Engineer: The antibody Fv covers a helix and neighboring strands of acylphosphatase from Evansella.

Target: MVRYKGVVEGRVQGVGFRYFTKQLALEAELTGWVKNTPEGTVEFEVQGNRSAVRSFMRKIQQAKYPAKVTNLSLKNIHPLNNETKFKIIYT

Starting design: VH: QVQLVQSGAEVKKPGASVKVSCKASGYTFIIYSIVWVRQAPGQGLEWMGDLRLHNGKTFYSENFKGRVTMTRDTSTSTVYMELSSLRSEDTAVYYCARMTPVLPEDPHWGQGTLVTVSS VL: DIQMTQSPSSLSASVGDRVTITCQASQDKYDFLSWYQQKPGKAPKLLIYYADELADGVPSRFSGSGSGQDYTLTISSLQPEDFATYYCLQYGDSPSTFGQGTKLEIK

Predicted complex (target, then binder):
């Protein structure tokens, strides 16, 4: 069980990227959240099996037009107990 | 085709500064990051830092402790690396590269710029 | 900054030998590690990314393994063109860092 905080840079807001991210997480049985930032990036936290999280990170880098990921910054963080969903945060 | 073309070789005295340019073409400049790596004669590769082109943020290696400045000019698709307070151990080939953490399978390197620091 | 320690610093081997080179990170890298080959006078060439993924056009005799803090590059049957210096690179933490390099000499 691993958890990461990630910051995604590129053309990633207003292009369906958060929905794409959620779909990938659900397919891999991962929990966490994704949101837009005021700086024009996307932030997420993702939790689950180490192999599934690795696959998730590879796949979000391959987001299709109109999205384009150009950088992903990651930090390992402490896993949460009892998290069961992956949600989009609208703020 | 992606190309990174660097400025020519330079000879400097200790205490001076050097500014190396790297002109990018063949891809959408603003989306990617540019990194700077150097290699002294007979020595290993040394990461100097990277510059995020869309917002100008920089991440410098500790070893260059305020001596390095990386900047961009988006109108000319050019990045710059300036190293100040030069010492003889700064003699090296300096490379720019499009080598980002998210696209590790597709790096592109400039041709390198030799900077020689001698009295 | 993450410290990357490569070993050995140099080695000699014969054509056909199996060669291994190791890289140890000061913190867990979670497979965000690449291997590069550099020949004299040339820019480095990517061999392996994500610890174990072979880059396009790289011969299958090259492979990567490991996870966490310990990573290995293996050449299963050394060829004359494999004379070079090899570097690991950690990414995913900024700034990135190279290992010190391993010079491979062919006997």

What does that surface offer?

Analyst: The target's helix presents Arg50, Arg54 and Arg58 to light-chain carboxylates, beside hydrophobic Met57 and Leu74. The heavy chain covers the strands around target Glu9, Thr70 and Asn71. Numbering is sequential along each chain. All structures and effects here are a model's predictions, plausible but unverified.

Engineer: What comes of heavy-chain Asn55 to Ser with light-chain Ser94 to Thr?

Analyst: The asparagine grazes target Glu9, and the original serine has no steady contact. The variant is predicted to bind better and is carried forward. Light-chain Thr94 gains a backbone-to-backbone hydrogen bond with target Leu74, which may outweigh heavy-chain His54 losing its bond to Glu9.

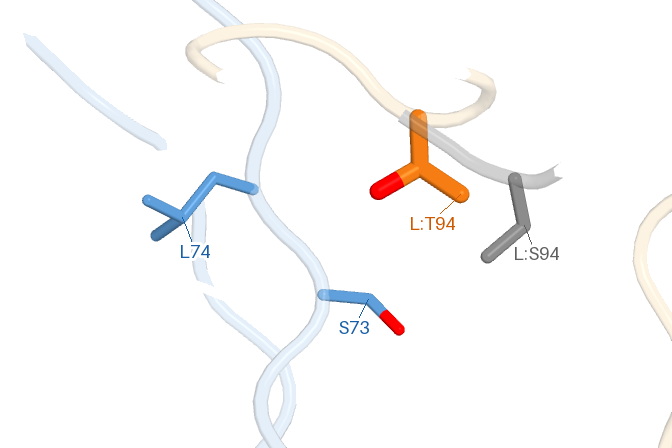
Light-chain Ser94 to Thr near target Ser73 and Leu74, with the old side chain gray, the new orange and target residues blue. These views use one predicted model apiece and draw its polar contacts as dashes; the discussion ignores those that don't recur across predictions.

Engineer: And heavy-chain Arg52 to Glu with light-chain Asp28 to Asn?

Analyst: The arginine lies against target Asn71 and hydrogen-bonds to Ser73; the aspartate brushes Tyr4 and Asn76. This scores as far inferior to the best design so far, with no reliable placement. Repulsion from nearby target Glu9 is a possible cause.

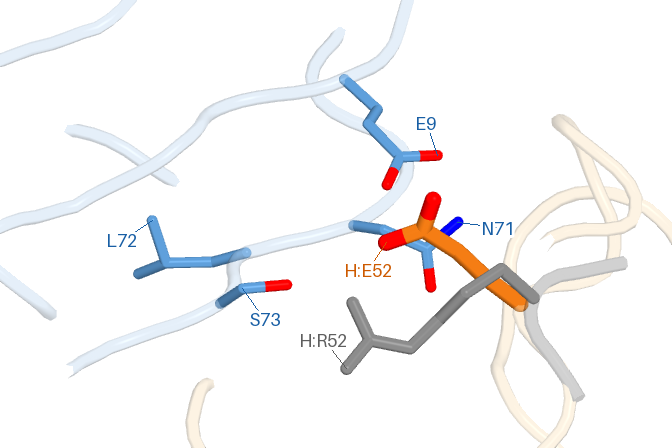
Heavy-chain Arg52 to Glu, overlaid near target Glu9, Asn71 and Ser73.

Engineer: What about light-chain Asp31 to Glu and Glu53 to Asp?

Analyst: The aspartate forms salt bridges with target Arg50 and Arg54, the glutamate with Arg54 and Arg58. The swap is expected to hurt, and its pose is uncertain. Charge is conserved, so side-chain reach may matter at one site or both.

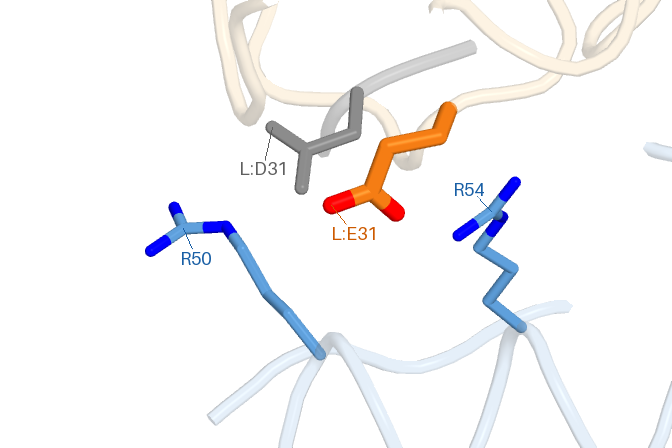
Light-chain Asp31 to Glu near target Arg50 and Arg54.

Engineer: Heavy-chain Leu103 to Lys with light-chain Lys29 to Arg?

Analyst: The leucine only skims target Gln61, and the original lysine Tyr4 and Asn76. Predicted binding is about unchanged, and neither substitution is kept. The new lysine has no steady partner and the arginine just reaches Tyr4, suggesting peripheral positions.

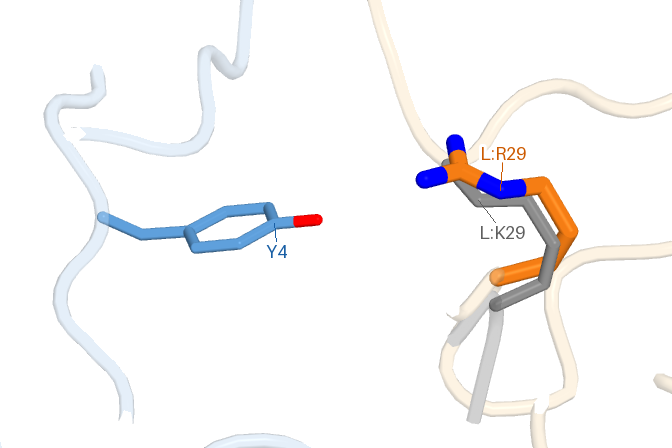
Light-chain Lys29 to Arg, overlaid near target Tyr4.

Engineer: How do light-chain Tyr30 to Arg and Asp93 to Glu fare?

Analyst: The tyrosine rests on target Val2, Tyr4 and Arg50, while the aspartate pairs with Lys75. The variant is predicted to bind far worse and cannot be placed confidently. An added positive charge probably suits the arginine-rich helix poorly.

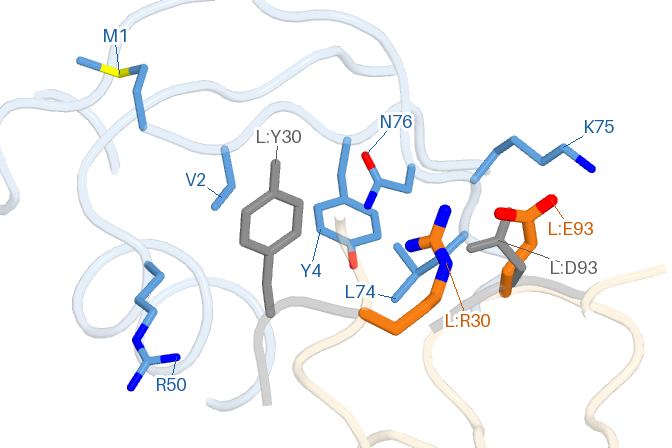
Light-chain Tyr30 to Arg and Asp93 to Glu, overlaid near target Tyr4, Arg50 and Lys75.

Engineer: And light-chain Asp28 to Ser with Phe32 to Trp?

Analyst: The aspartate brushes target Tyr4 and Asn76; the phenylalanine sits against Tyr4 and Met57. These substitutions are expected to hurt badly. No dependable pose emerges, though the larger ring might crowd this hydrophobic patch.

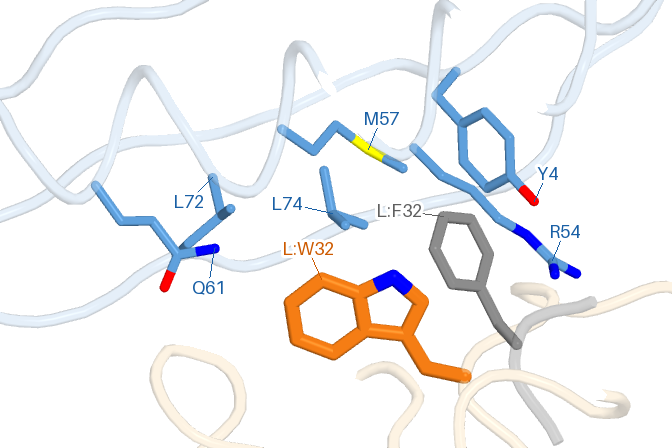
Light-chain Phe32 to Trp near target Tyr4, Met57 and Leu74.

Engineer: What of heavy-chain Phe59 to Leu with light-chain Asp93 to Tyr?

Analyst: The phenylalanine grazes target Ser73, and the aspartate forms a salt bridge with Lys75. By the score, the variant is far inferior. Its geometry is uncertain, but neutral tyrosine cannot keep that charge pair, which may contribute.

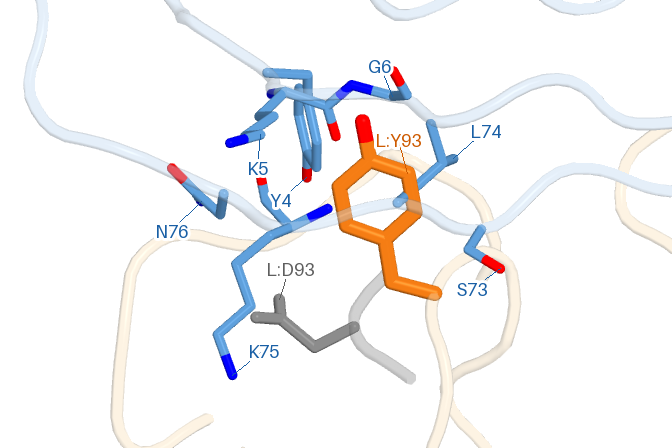
Light-chain Asp93 to Tyr, overlaid near target Lys75 and Asn76.

Engineer: Heavy-chain Val102 to Asp with light-chain Tyr30 to Ile?

Analyst: The valine meets target Gln61, and the tyrosine covers Val2, Tyr4 and Arg50. Predicted binding is worse, without a trustworthy pose. Burying a charge in valine's place could be costly, but the isoleucine's effect cannot be separated.

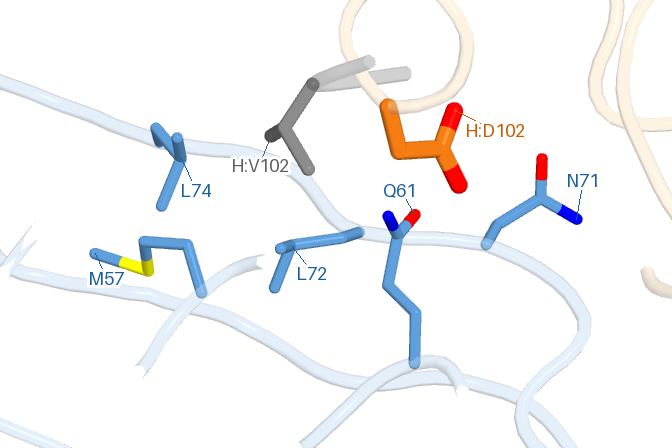
Heavy-chain Val102 to Asp, overlaid near target Gln61 and Leu72.

Engineer: What happens with light-chain Tyr30 to Leu and Tyr49 to Phe?

Analyst: The first tyrosine covers target Val2, Tyr4 and Arg50; the second, in the framework, skims Arg58. This variant is predicted to bind far better and becomes the best design so far. The leucine nestles against target Tyr4 and Arg54, while the new phenylalanine has no steady contact. Light-chain Asp28 gains a backbone hydrogen bond to target Tyr4 and packing against Arg50, and light-chain Phe32 reaches target Arg58. The smaller leucine may let the loop settle closer, though neither substitution is isolated.

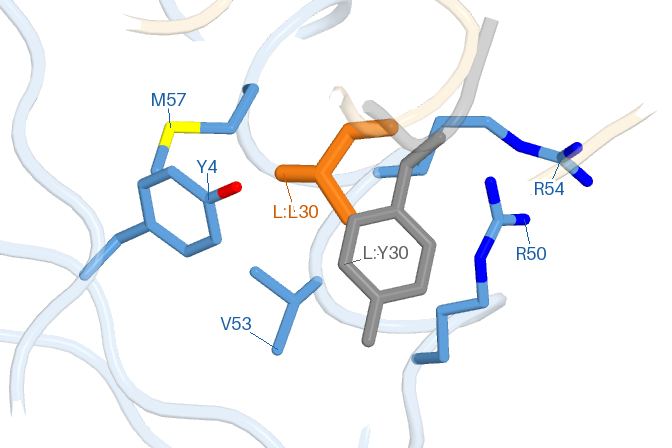
Light-chain Tyr30 to Leu, overlaid near target Tyr4, Arg50 and Arg54.

Engineer: And light-chain Leu30 to Tyr with Asp31 to Glu?

Analyst: The leucine contacts target Tyr4 and Arg54, and the aspartate bridges Arg50 and Arg54. The pair is expected to hurt greatly, leaving no reliable pose. Restoring the ring plausibly undoes the loop's closer fit.

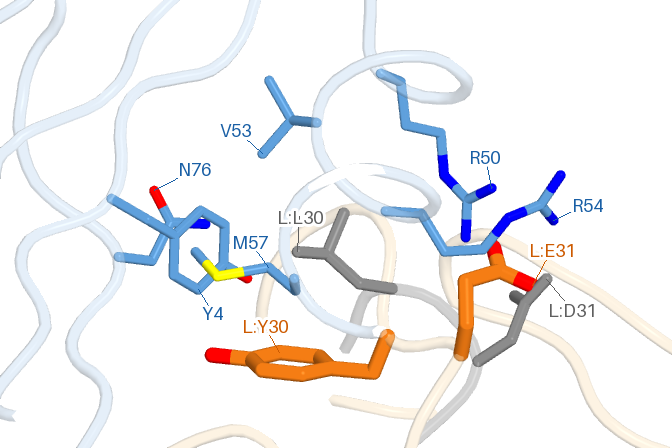
Light-chain Leu30 to Tyr and Asp31 to Glu, overlaid near target Tyr4, Arg50 and Arg54.

Engineer: How about heavy-chain Pro101 to Arg with light-chain Asp93 to Ser?

Analyst: The proline lightly touches target Gln61, Asn71 and Leu72. The aspartate lies against Lys75 and hydrogen-bonds to the Asn76 backbone. The result is inferior by the score. Arginine keeps the same faint contacts, while serine merely grazes Leu74 and Asn76, so losing the aspartate's hold seems the likelier cause.

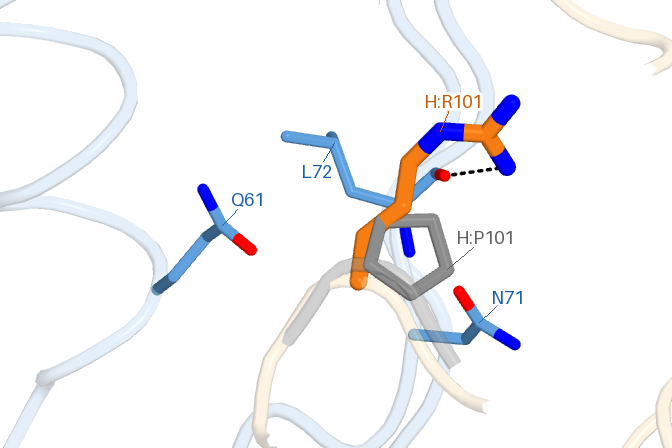
Heavy-chain Pro101 to Arg near target Gln61, Asn71 and Leu72.

Engineer: Light-chain Phe32 to Ile with Gly92 to Asp?

Analyst: The ring spans target Met57, Arg58 and Leu74; the glycine skims Tyr4 and Leu74. Predicted binding is much worse. Both replacements make only glancing contact, and light-chain Asp28 loses target Arg50, although heavy-chain Ser55 gains a hydrogen bond to target Glu9. Isoleucine probably underfills the ring's space.

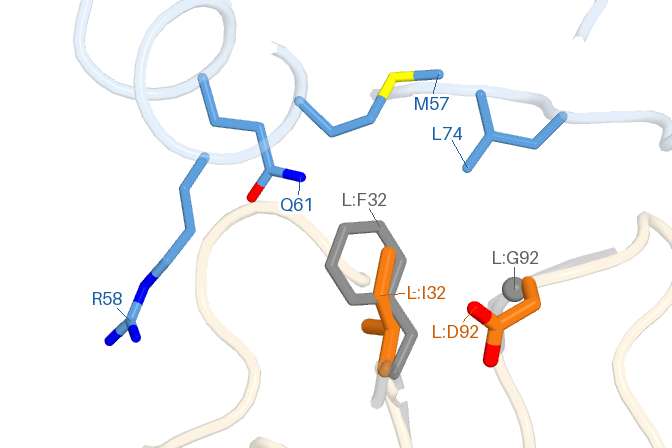
Light-chain Phe32 to Ile and Gly92 to Asp near target Met57, Arg58 and Leu74.

Engineer: What about heavy-chain Pro101 to Tyr with light-chain Thr94 to Leu?

Analyst: The proline brushes target Gln61, Asn71 and Leu72; the threonine rests on Ser73 and hydrogen-bonds to the Leu74 backbone. This variant scores as far inferior. Tyrosine gains packing against Leu72 and Leu74, but the threonine's bonds vanish, as does that from light-chain Asp93 to target Asn76. Extra packing apparently cannot replace hydrogen bonding along this strand.

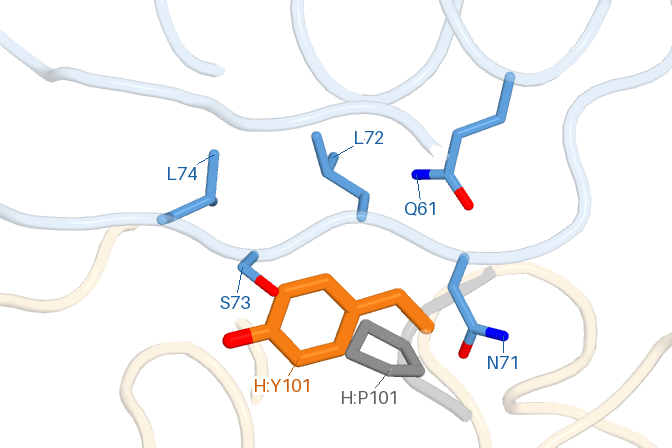
Heavy-chain Pro101 to Tyr near target Leu72 and Leu74.

Engineer: And light-chain Tyr50 to Asn with Asp93 to Tyr?

Analyst: The original tyrosine leans on target Arg58, and the aspartate engages Lys75 and Asn76. These changes are expected to hurt severely. Asparagine scarcely reaches Arg58, which also loses its salt bridge with light-chain Glu53. The new tyrosine still meets target Lys75, but without a complementary charge. Either change could be responsible.

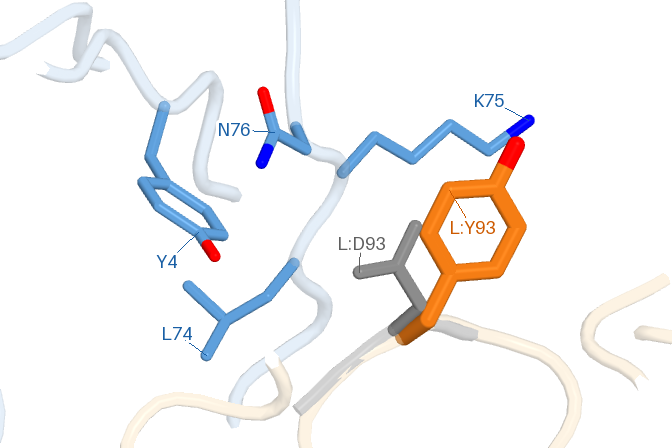
Light-chain Asp93 to Tyr near target Lys75 and Asn76.

Engineer: Light-chain Asp28 to Gln with Asp93 to Tyr?

Analyst: The first aspartate pairs with target Arg50 and bonds through its backbone to Tyr4; the second holds Lys75 and Asn76. The variant is predicted to bind far worse, with its placement unresolved. Removing acids that face positive residues is a likely reason.

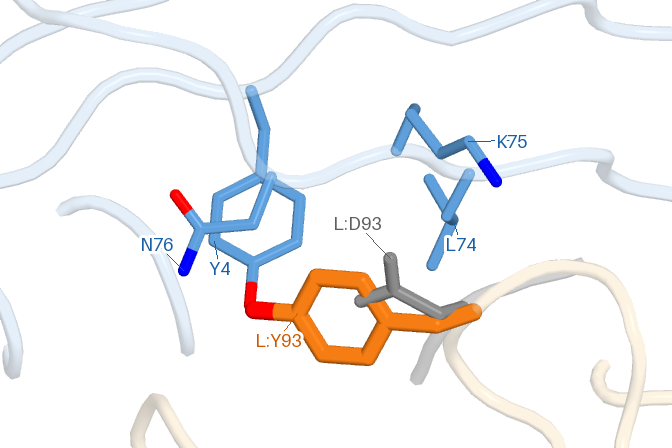
Light-chain Asp93 to Tyr, overlaid near target Tyr4 and Lys75.

Engineer: What of heavy-chain Thr100 to Asn with light-chain Leu30 to Tyr?

Analyst: The threonine hydrogen-bonds to target Asn71 and the Thr70 backbone, while the leucine sits against Tyr4 and Arg54. By the score this is far inferior, and no convincing pose appears. The returning ring is again suspect, though disturbed hydrogen bonds could also contribute.

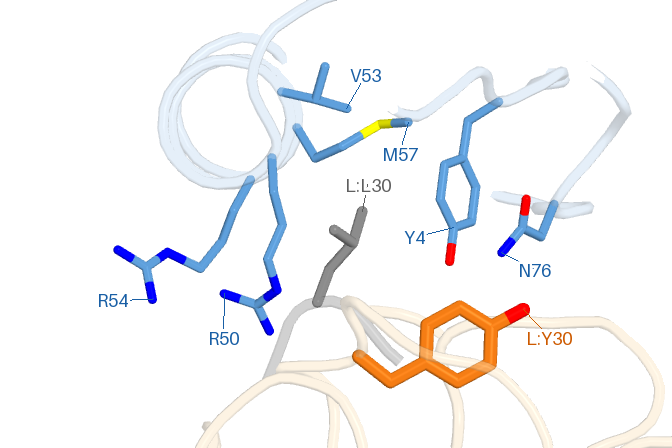
Light-chain Leu30 to Tyr, overlaid near target Tyr4 and Arg54.

Engineer: How do heavy-chain His54 to Leu and light-chain Lys29 to Ile fare?

Analyst: The histidine has no steady contact, and the lysine grazes target Tyr4. The substitutions are expected to help, and both are kept. Leucine settles against target Gly10 and heavy-chain Ser55 hydrogen-bonds to target Glu9, while isoleucine finds no lasting partner. That suggests, without proving, a better fit of the heavy-chain loop.

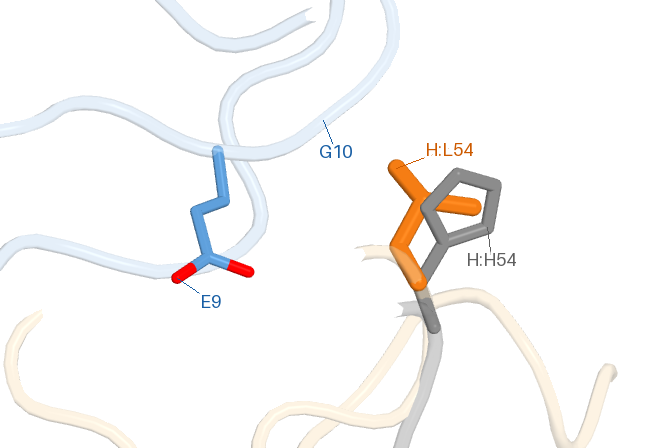
Heavy-chain His54 to Leu near target Glu9 and Gly10.

Engineer: And heavy-chain Pro101 to Arg with light-chain Asp31 to Glu?

Analyst: The proline skims target Gln61, Asn71 and Leu72; the aspartate bridges Arg50 and Arg54. Predicted binding stays about level, so neither is adopted. Glutamate preserves the bridges, and arginine lies against Leu72 and bonds to its backbone. New packing at target Gly10 and Gly40 may be offset by losses elsewhere, including the salt bridge from heavy-chain Arg52 to target Glu9.

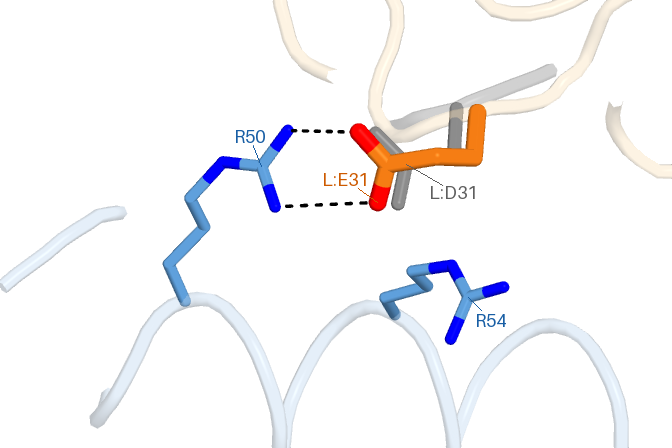
Light-chain Asp31 to Glu near target Arg50 and Arg54.

Engineer: Which design is best overall?

Analyst: The one carrying heavy-chain Leu54 and Ser55 with light-chain Ile29, Leu30, Phe49 and Thr94. It is predicted to bind far better than the start, with a confidently modelled interface.

Final design: VH: QVQLVQSGAEVKKPGASVKVSCKASGYTFIIYSIVWVRQAPGQGLEWMGDLRLLSGKTFYSENFKGRVTMTRDTSTSTVYMELSSLRSEDTAVYYCARMTPVLPEDPHWGQGTLVTVSS VL: DIQMTQSPSSLSASVGDRVTITCQASQDILDFLSWYQQKPGKAPKLLIFYADELADGVPSRFSGSGSGQDYTLTISSLQPEDFATYYCLQYGDTPSTFGQGTKLEIK

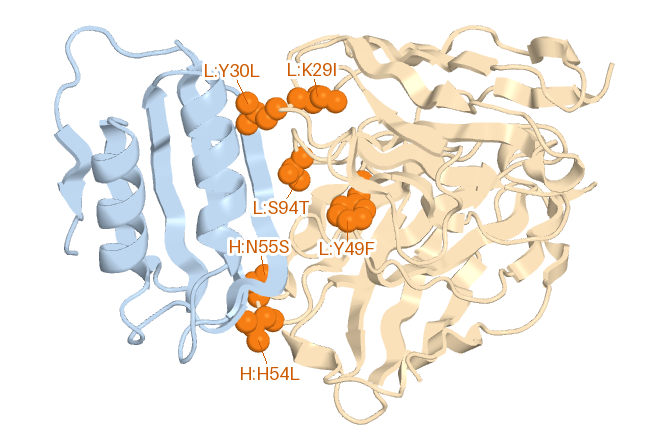
The final complex, with the target pale blue, the binder pale orange and side chains that differ from the start as orange spheres.

Engineer: What does this target want from a binder?

Analyst: The predictions favor acids at light-chain positions 28, 31 and 53, facing the target's helical arginines, and light-chain Asp93 beside target Lys75. For packing they favor light-chain Leu30, Phe32 and Tyr50, covering target Tyr4, Arg54, Met57, Arg58 and Leu74. Along the strands, they favor hydrogen bonds from light-chain Thr94 and heavy-chain Arg52, Ser55 and Thr100, with hydrophobic support from heavy-chain Ile31, Leu54 and Val102.

Because substitutions come in pairs, individual blame is tentative. Still, the predictions argue against tyrosine or arginine at light-chain position 30, resizing light-chain Phe32, neutralizing the contacting acids, putting acids at heavy-chain positions 52 or 102, and trading strand hydrogen bonds for bulk.